A cysteine, flanked by a leucine and a methionine, sits in a loop of a (2Fe-2S)-binding protein from a Planctomycetota bacterium. Our binder, a 120-residue nanobody, meets this loop, a nearby helix and the target's C-terminal tail. All structures and binding outcomes here are computed rather than measured.

Target sequence: MADTGPTLRFRDVCIPQKAGEDVLSQLLLAGAPIQYLCMGGTCGTCRVRVLRGQEHLNEVAPGERHWFPDTTGEVRLACQAICKGTGDVVVEQSLKPTRQSKAV

Starting nanobody: QVQLQESGGGLVQAGGSLRLSCAASGSIPSDSSWGWYRQAPGKQRELVAAISHEGITVYANSVKGRFTISRDNAANTVYLQMNSLKPEDTAVYYCNVRQLSRDGGLEDYWGQGTQVTVSS

Modelled complex:
Amino acid sequence: MADTGPTLRFRDVCIPQKAGEDVLSQLLLAGAPIQYLCMGGTCGTCRVRVLRGQEHLNEVAPGERHWFPDTTGEVRLACQAICKGTGDVVVEQSLKPTRQSKAV
Amino acid sequence: QVQLQESGGGLVQAGGSLRLSCAASGSIPSDSSWGWYRQAPGKQRELVAAISHEGITVYANSVKGRFTISRDNAANTVYLQMNSLKPEDTAVYYCNVRQLSRDGGLEDYWGQGTQVTVSS
Repeated sequence: MADTGPTLRFRDVCIPQKAGEDVLSQLLLAGAPIQYLCMGGTCGTCRVRVLRGQEHLNEVAPGERHWFPDTTGEVRLACQAICKGTGDVVVEQSLKPTRQSKAV
Repeated sequence: QVQLQESGGGLVQAGGSLRLSCAASGSIPSDSSWGWYRQAPGKQRELVAAISHEGITVYANSVKGRFTISRDNAANTVYLQMNSLKPEDTAVYYCNVRQLSRDGGLEDYWGQGTQVTVSS
């Protein structure tokens, strides 16, 4: 049951890629502590730095250029970045940790 | 301050349906995101479904086609319609609200949980 395909990594979370799937959904479902809010490319909260494998992601979407007008793919919105399944992808966030609160 | 109240859990036979509700009291920003998580004994809490303020959804693969998350912004309520239930769905289900805090960070609020038990 070895997984020989490309992987998607966020910190200590490393999962086999699903080609055609966005980076955010895959990492969320794997339990990664990736930050997000709108999931639709409009809020900028899911921004990630692509440490490796930007050529293995889809082309930067027009909506992403609102947030990163000059990016060549080194900064993406994880909800808009689609894995092509052609190579390993490593992403990271340098954002404040999400505060965990119990509702009163 | 946010208060979340889950309801709708219980005991149901396999193949049955339940609808979970989570109502929030207090001030909830309209751009908040909602989610349902679950935790079975001895297991880690896992995401079941999430819904953004724009209505964009994510579902765990184990529940796709069987569960539907929805939100009623006017009622500050999120729902999880659970159909074709299996014993593997047995867990405590937690409601979650995620919102921007005033310092620009994100904050997750969690309910107390409601038990769902699916008998075979």

Numbering runs sequentially along each chain, not by an antibody scheme. Substitutions are always in the binder, and each step builds on the current lead, the best design so far.

## Step 1: Positions 58 and 107

V58 in CDR2 touches target L29 and M39, while E107 in CDR3 lies against target R99 and hydrogen-bonds to S101. Do V58L and E107W bind better or worse?

Better, by prediction, and the pair becomes the current lead. L58 reaches the target helix at S25, L28 and L29, and W107 rests against R99 and Q100. Both may bury more surface, though their shares can't be separated.

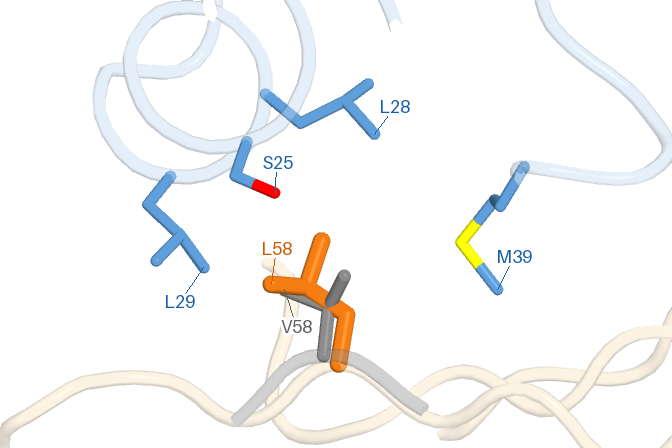
V58L beside target S25, L28, L29 and M39, with the old side chain gray, the new one orange and target residues blue. Each close-up shows one of several predicted models, with close polar atoms joined by dashes; the text counts only contacts that most of the models share.

## Step 2: Across the three loops

S33 in CDR1 grazes target Y36 and L37, E54 in CDR2 hydrogen-bonds to target T42, and L58 and W107 cover helix and tail. What would you anticipate from S33N, E54T, L58I and W107E?

A predicted decline. N33 gains a hydrogen bond to the target's L37 backbone and E107 a salt bridge to R99, but T54 loses T42 and I58 trades L28 for M39. The gains apparently don't cover the losses.

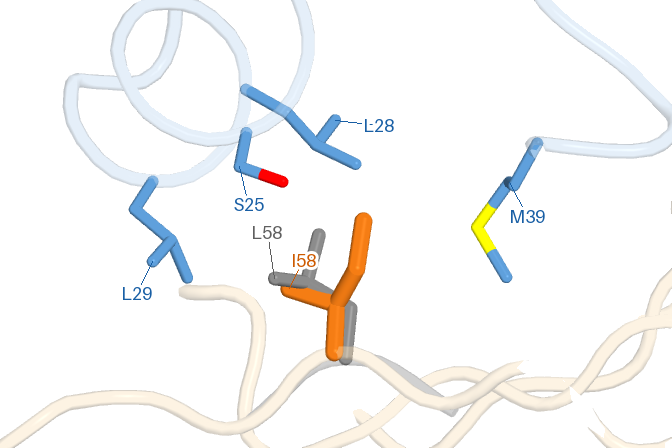
L58I beside target S25, L28, L29 and M39.

## Step 3: Asparagine and isoleucine

L106 in CDR3 nestles against target Q35, T45 and T98, its backbone bonded to that of R99. If only improvements merit the budget, does L106I with S33N qualify?

It doesn't: predicted binding falls sharply, with no reliable pose. S33N was part of a milder decline in step 2, so suspicion falls on isoleucine, whose branch near the backbone may fit poorly here.

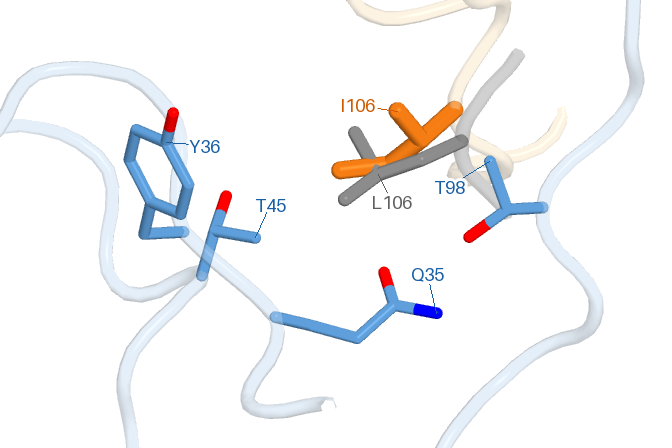
L106I beside target Q35, Y36, T45 and T98.

## Step 4: Two charges in CDR3

Binder R98 lies along target Y36 and L37, hydrogen-bonding to the Y36 backbone. D108 pairs with the tail's backbone and hydrogen-bonds to Q100. Is R98I with D108Q an upgrade or a downgrade?

A downgrade, the model says. The packing and backbone pairing survive, but the bonds to Y36 and Q100 disappear, which probably explains the drop.

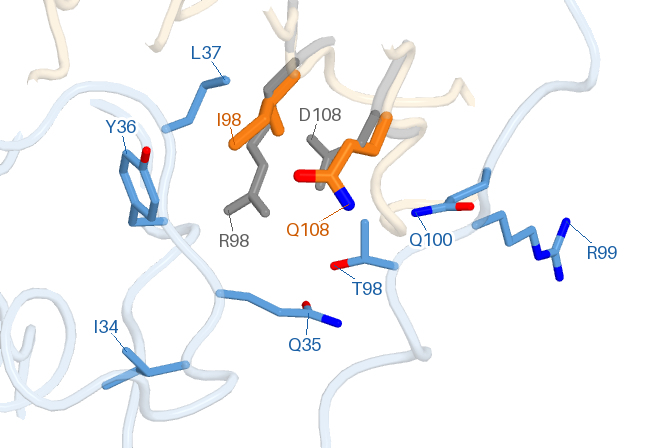
D108Q and R98I beside target Y36, L37, T98, R99 and Q100.

## Step 5: Beside the cysteine

S52 in CDR2 touches target C38 and hydrogen-bonds to its backbone, while T57 only brushes M39. What do S52G and T57V do to the complex?

They are predicted to weaken it. G52 hardly reaches the loop and V57 makes no lasting contact. Neighbors gain some packing, but likely too little to replace the serine's hydrogen bond.

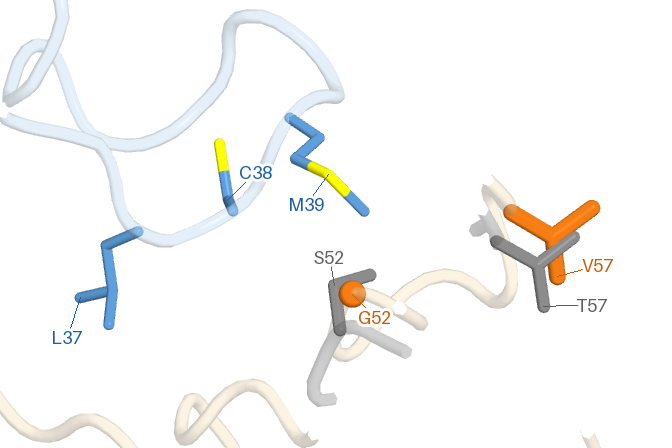
S52G and T57V beside target L37, C38 and M39.

## Step 6: Smaller side chains

D103 in CDR3 forms salt bridges with target K96 and R99. Would D103G be worth keeping, along with T57S at the edge of target M39?

No, modelled binding declines. S57 still skims M39, but G103 loses contact, plausibly leaving the basic tail short of an acidic partner.

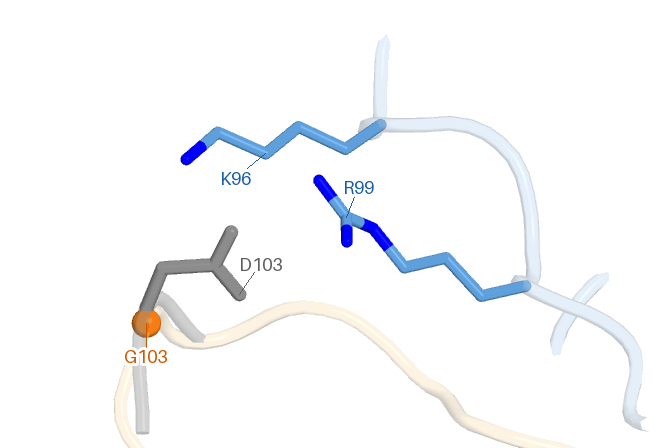
D103G beside target K96 and R99.

## Step 7: CDR1 and CDR3 together

Binder D31 and L100 graze target L37, D103 pairs with the tail's charges, and L106 sits between loop and tail. Does a variant with D31P, L100M, D103Y and L106R bind better or worse?

Far worse by prediction, with no dependable pose to inspect. Putting a charge in L106's place is one possible cause among several.

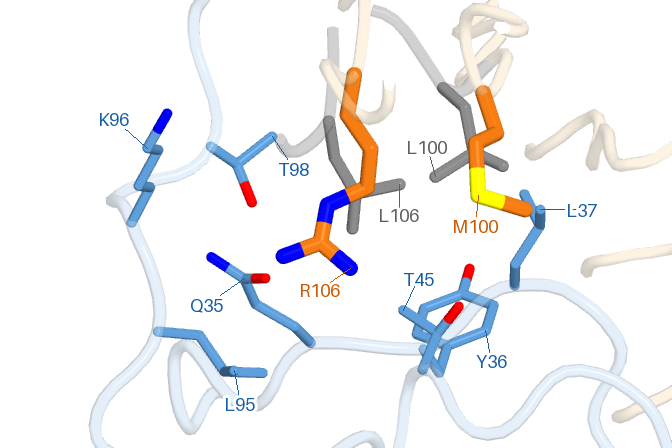
L106R and L100M, laid onto the earlier design's pose, beside target Q35, L37, T45 and T98.

## Step 8: Aromatics and aliphatics

In CDR2, I56 touches target M39 and Y59 brushes L29, while R98 and L106 meet the target loop from CDR3. What should we expect of I56Y, Y59F, R98L and L106I?

A steep predicted decline, with no convincing pose. L106I recurs from step 3, and leucine can't make R98's side-chain hydrogen bond, so either could contribute.

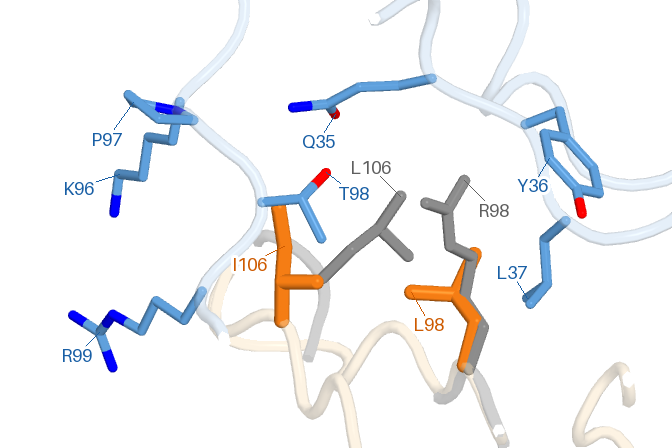
L106I and R98L, laid onto the earlier design's pose, beside target Q35, Y36, L37 and T98.

## Step 9: Proline at 106

Binder R98 bonds to the target's Y36 backbone, and L106 to its R99 backbone. Does R98I with L106P earn a place in the budget?

No, computed binding plunges and the pose is uncertain. R98I kept a pose in step 4, which points toward proline: it lacks a backbone NH and could disrupt pairing with the tail.

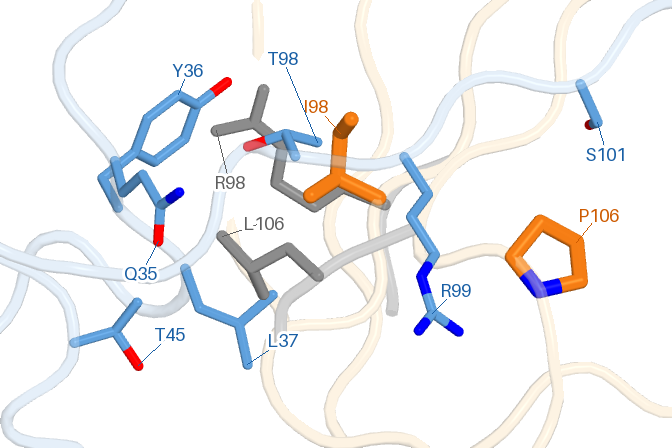
L106P and R98I, laid onto the earlier design's pose, beside target Y36, L37, T98 and R99.

## Step 10: Both ends of CDR3

Y109 leans on target S101, and R98 on target Y36 and L37. Upgrade or downgrade for R98M with Y109Q?

A large predicted downgrade, without a trustworthy pose. Methionine has much of arginine's reach but none of its hydrogen-bond donors, though losing the tyrosine ring may matter too.

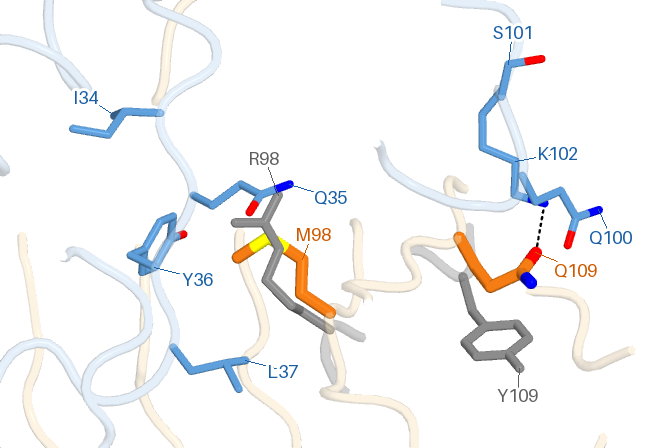
R98M and Y109Q beside target Y36, L37, Q100 and S101.

## Step 11: Positions 29 and 50

Binder P29 in CDR1 has no regular target contact, and A50 in CDR2 just reaches target Y36 and M39. How do P29S and A50L affect the complex?

They strengthen it in the model, giving a new current lead. L50 fits against Y36 and M39, and framework L47 gains contact with target L28. Since S29 stays clear of the target, filling a hydrophobic gap is the likelier explanation.

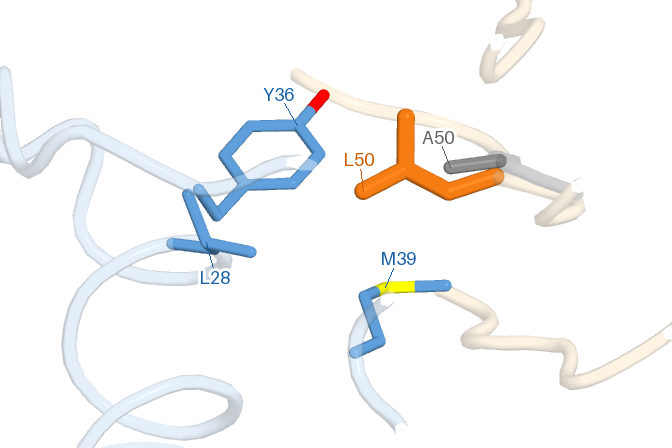
A50L beside target L28, Y36 and M39.

## Step 12: Rearranging charges

Binder L100 now touches target L37 and D103 pairs with R99, while I28 and G105 make no steady contact. Are I28V, L100R, D103Y and G105E worth keeping?

Yes, predicted binding improves, and the current lead takes all four. R100 hydrogen-bonds to target T45 and E105 forms a salt bridge with R99, while V28 and Y103 stay off the target. E105 seems to take over D103's role, which would explain the contrast with step 6.

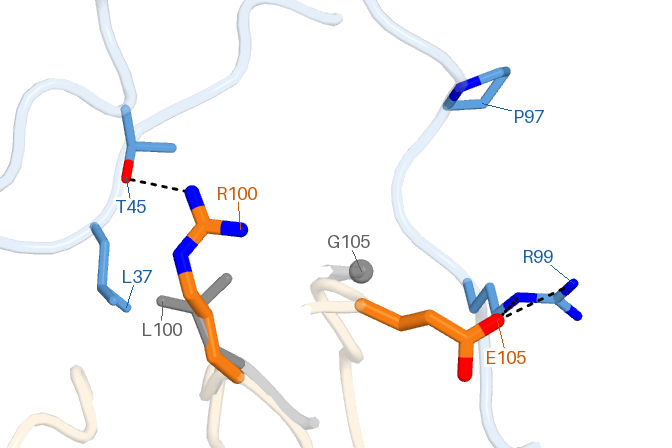
L100R and G105E beside target L37, T45, P97 and R99.

## Step 13: A pair of glutamates

Binder D31 and I51 skim target L37 and M39 respectively, S52 bonds to C38, and L106 touches Q35, L37 and T98. Better or worse with D31P, I51V, S52E and L106E?

Much worse, by prediction. E52 bonds to the target's M39 backbone instead, and E106 keeps its backbone bond but loses its packing. Binder R98 and D108 also lose their bonds to Y36 and Q100, suggesting the disturbance spreads.

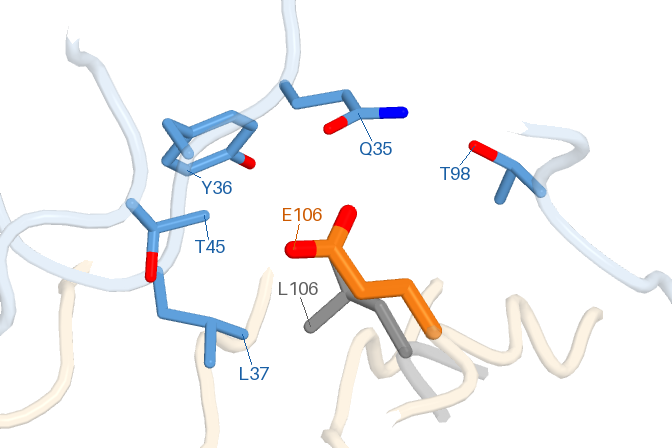
L106E beside target Q35, Y36, L37, T45 and T98.

## Step 14: Moving tyrosines

Binder S52, R98 and L106 line the target's cysteine loop, and Y109 touches S101. What do you anticipate from S52Y, R98N, L106Y and Y109E?

A large predicted decline, and the binder shifts. Y52, N98 and Y106 all end up near target R11, while E109 loses contact. The new rings may be too bulky for the original fit.

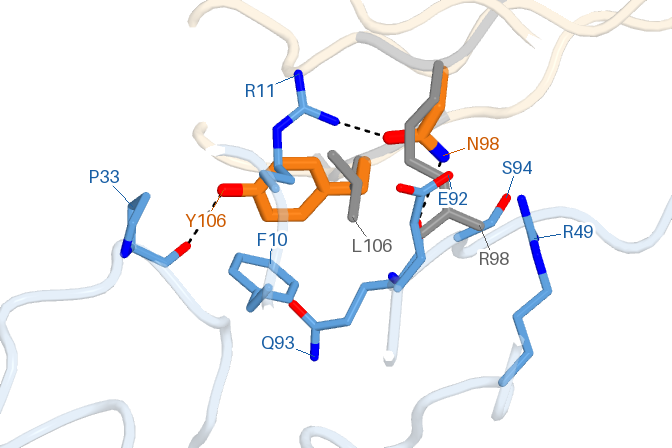
L106Y and R98N, with the old binder laid onto the new pose, beside target F10, R11, P33, E92 and Q93.

## Step 15: Around the loop and tail

L50 and R98 both meet target Y36, R100 bonds to T45, and D108 to Q100. Does the combination L50F, R98Y, R100L and D108E make the budget?

It doesn't; modelled binding drops steeply and no pose is dependable. Crowding around Y36 and lost hydrogen bonds are both plausible, but neither can be confirmed.

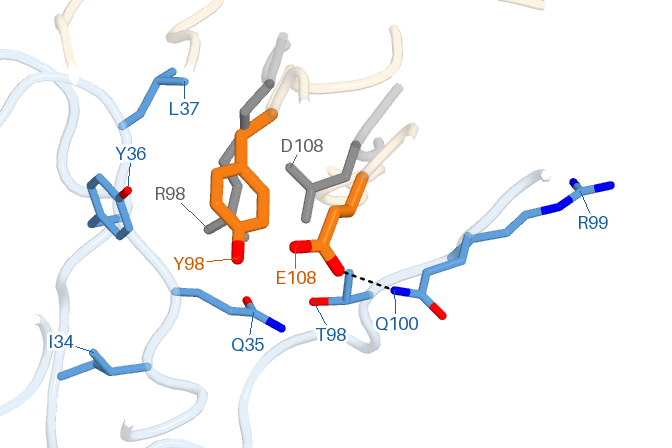
D108E and R98Y beside target Y36, L37, T98, R99 and Q100.

## Step 16: Revisiting 58 and 107

L58 covers the target helix, and W107 spans target R99, Q100 and S101. Is returning to the starting residues with L58V and W107E an upgrade?

It is a predicted downgrade. V58 misses target L28, and E107 touches only R99, albeit with a salt bridge. As in step 1, broader coverage appears to be favored.

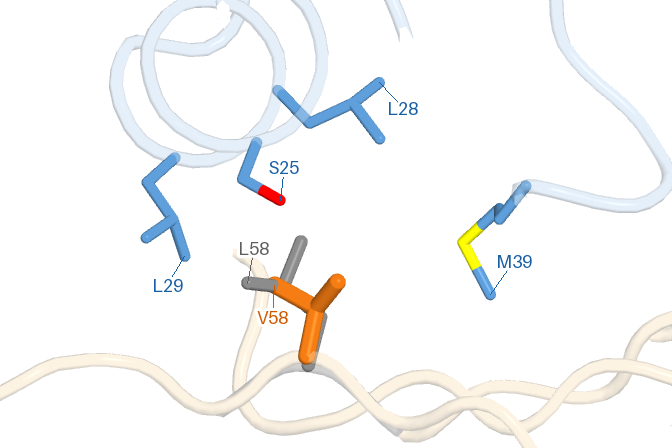
L58V beside target S25, L28, L29 and M39.

## Step 17: Revisiting 50 and 107

L50 sits against target Y36 and M39, and W107 along the tail. What do L50A and W107E do to the complex?

They weaken it, by prediction. A50 scarcely reaches its neighbors, binder L47 loses target L28, and E107 meets only R99. Lost packing is the likely cause, though neither reversal is tested alone.

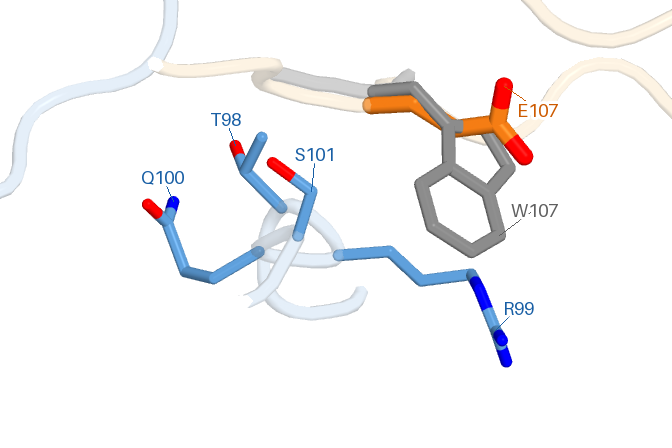
W107E beside target T98, R99, Q100 and S101.

## Step 18: Positions 56 and 108

I56 rests on target M39, and D108 bonds to the tail through backbone and side chain. Would I56P with D108Y be worth adopting?

No, predicted binding falls heavily, leaving no credible pose. Proline could distort CDR2, or tyrosine might not fit aspartate's polar niche.

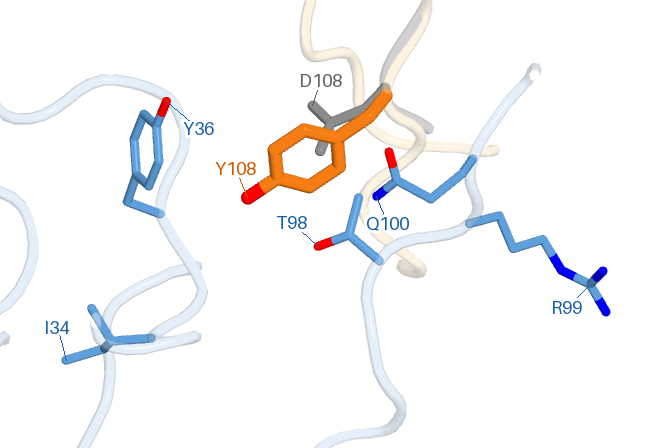
D108Y, laid onto the earlier design's pose, beside target Y36, T98, R99 and Q100.

## Step 19: CDR2 and CDR3 together

L50 touches target Y36 and M39, S52 bonds to C38, R100 bonds to T45, and Y109 meets S101. Do L50V, S52K, R100N and Y109N bind better or worse?

Far worse, the model predicts. V50 and N109 keep their partners, but the bonds to C38 and T45 vanish as N100 turns to target K96. Binder L106 also loses L37 and T98, so several losses probably add up.

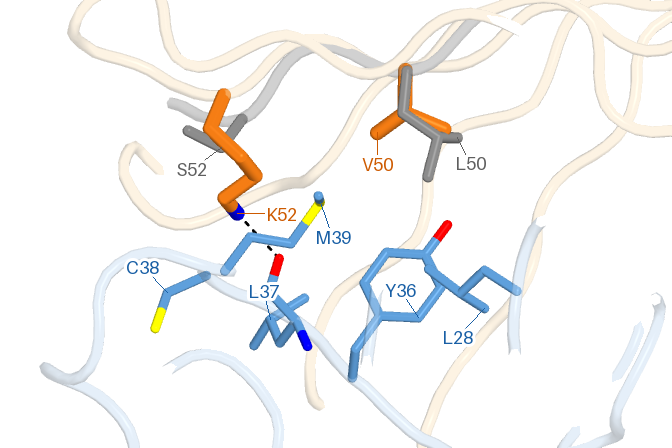
S52K and L50V beside target L28, Y36, L37, C38 and M39.

## What this target wants

The best design comes from step 12 and carries I28V, P29S, A50L, V58L, L100R, D103Y, G105E and E107W. It is predicted to bind far better than the starting nanobody, with a confidently modelled interface.

Final nanobody: QVQLQESGGGLVQAGGSLRLSCAASGSVSSDSSWGWYRQAPGKQRELVALISHEGITLYANSVKGRFTISRDNAANTVYLQMNSLKPEDTAVYYCNVRQRSRYGELWDYWGQGTQVTVSS

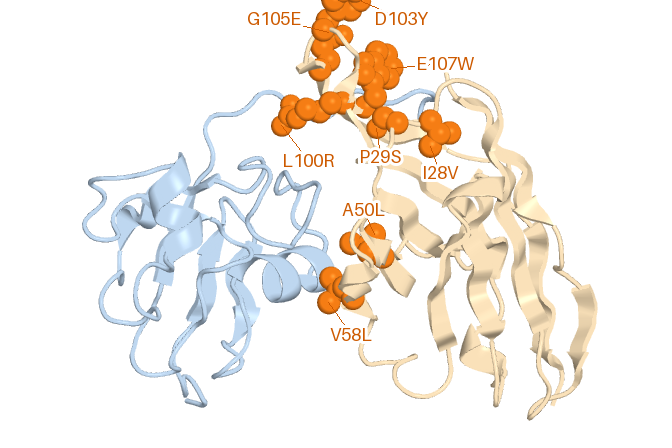
The final complex, with the target pale blue, the binder pale orange and side chains that differ from the start as orange spheres.

Substitutions always came in groups, so single-position preferences are inferences. Against the target's hydrophobic L28, L29, Y36 and M39, the predictions favor leucines at binder positions 50 and 58, supported by L47 and I56. Around the cysteine loop they favor well-placed hydrogen-bond donors: a small serine at 52 for the C38 backbone, and arginines at 98 and 100 for the Y36 backbone and T45.

Along the tail, they favor CDR3 backbone pairing, with leucine at 106, broad tryptophan at 107, short aspartate at 108 and an acid, such as E105, within reach of target R99.

Avoid shrinking binder positions 50 and 58, and be wary of replacing S52, R98, L106 or D108. Every variant that changed one of those four had weaker predicted binding, and every one that changed L106, even to isoleucine, was predicted to be far weaker.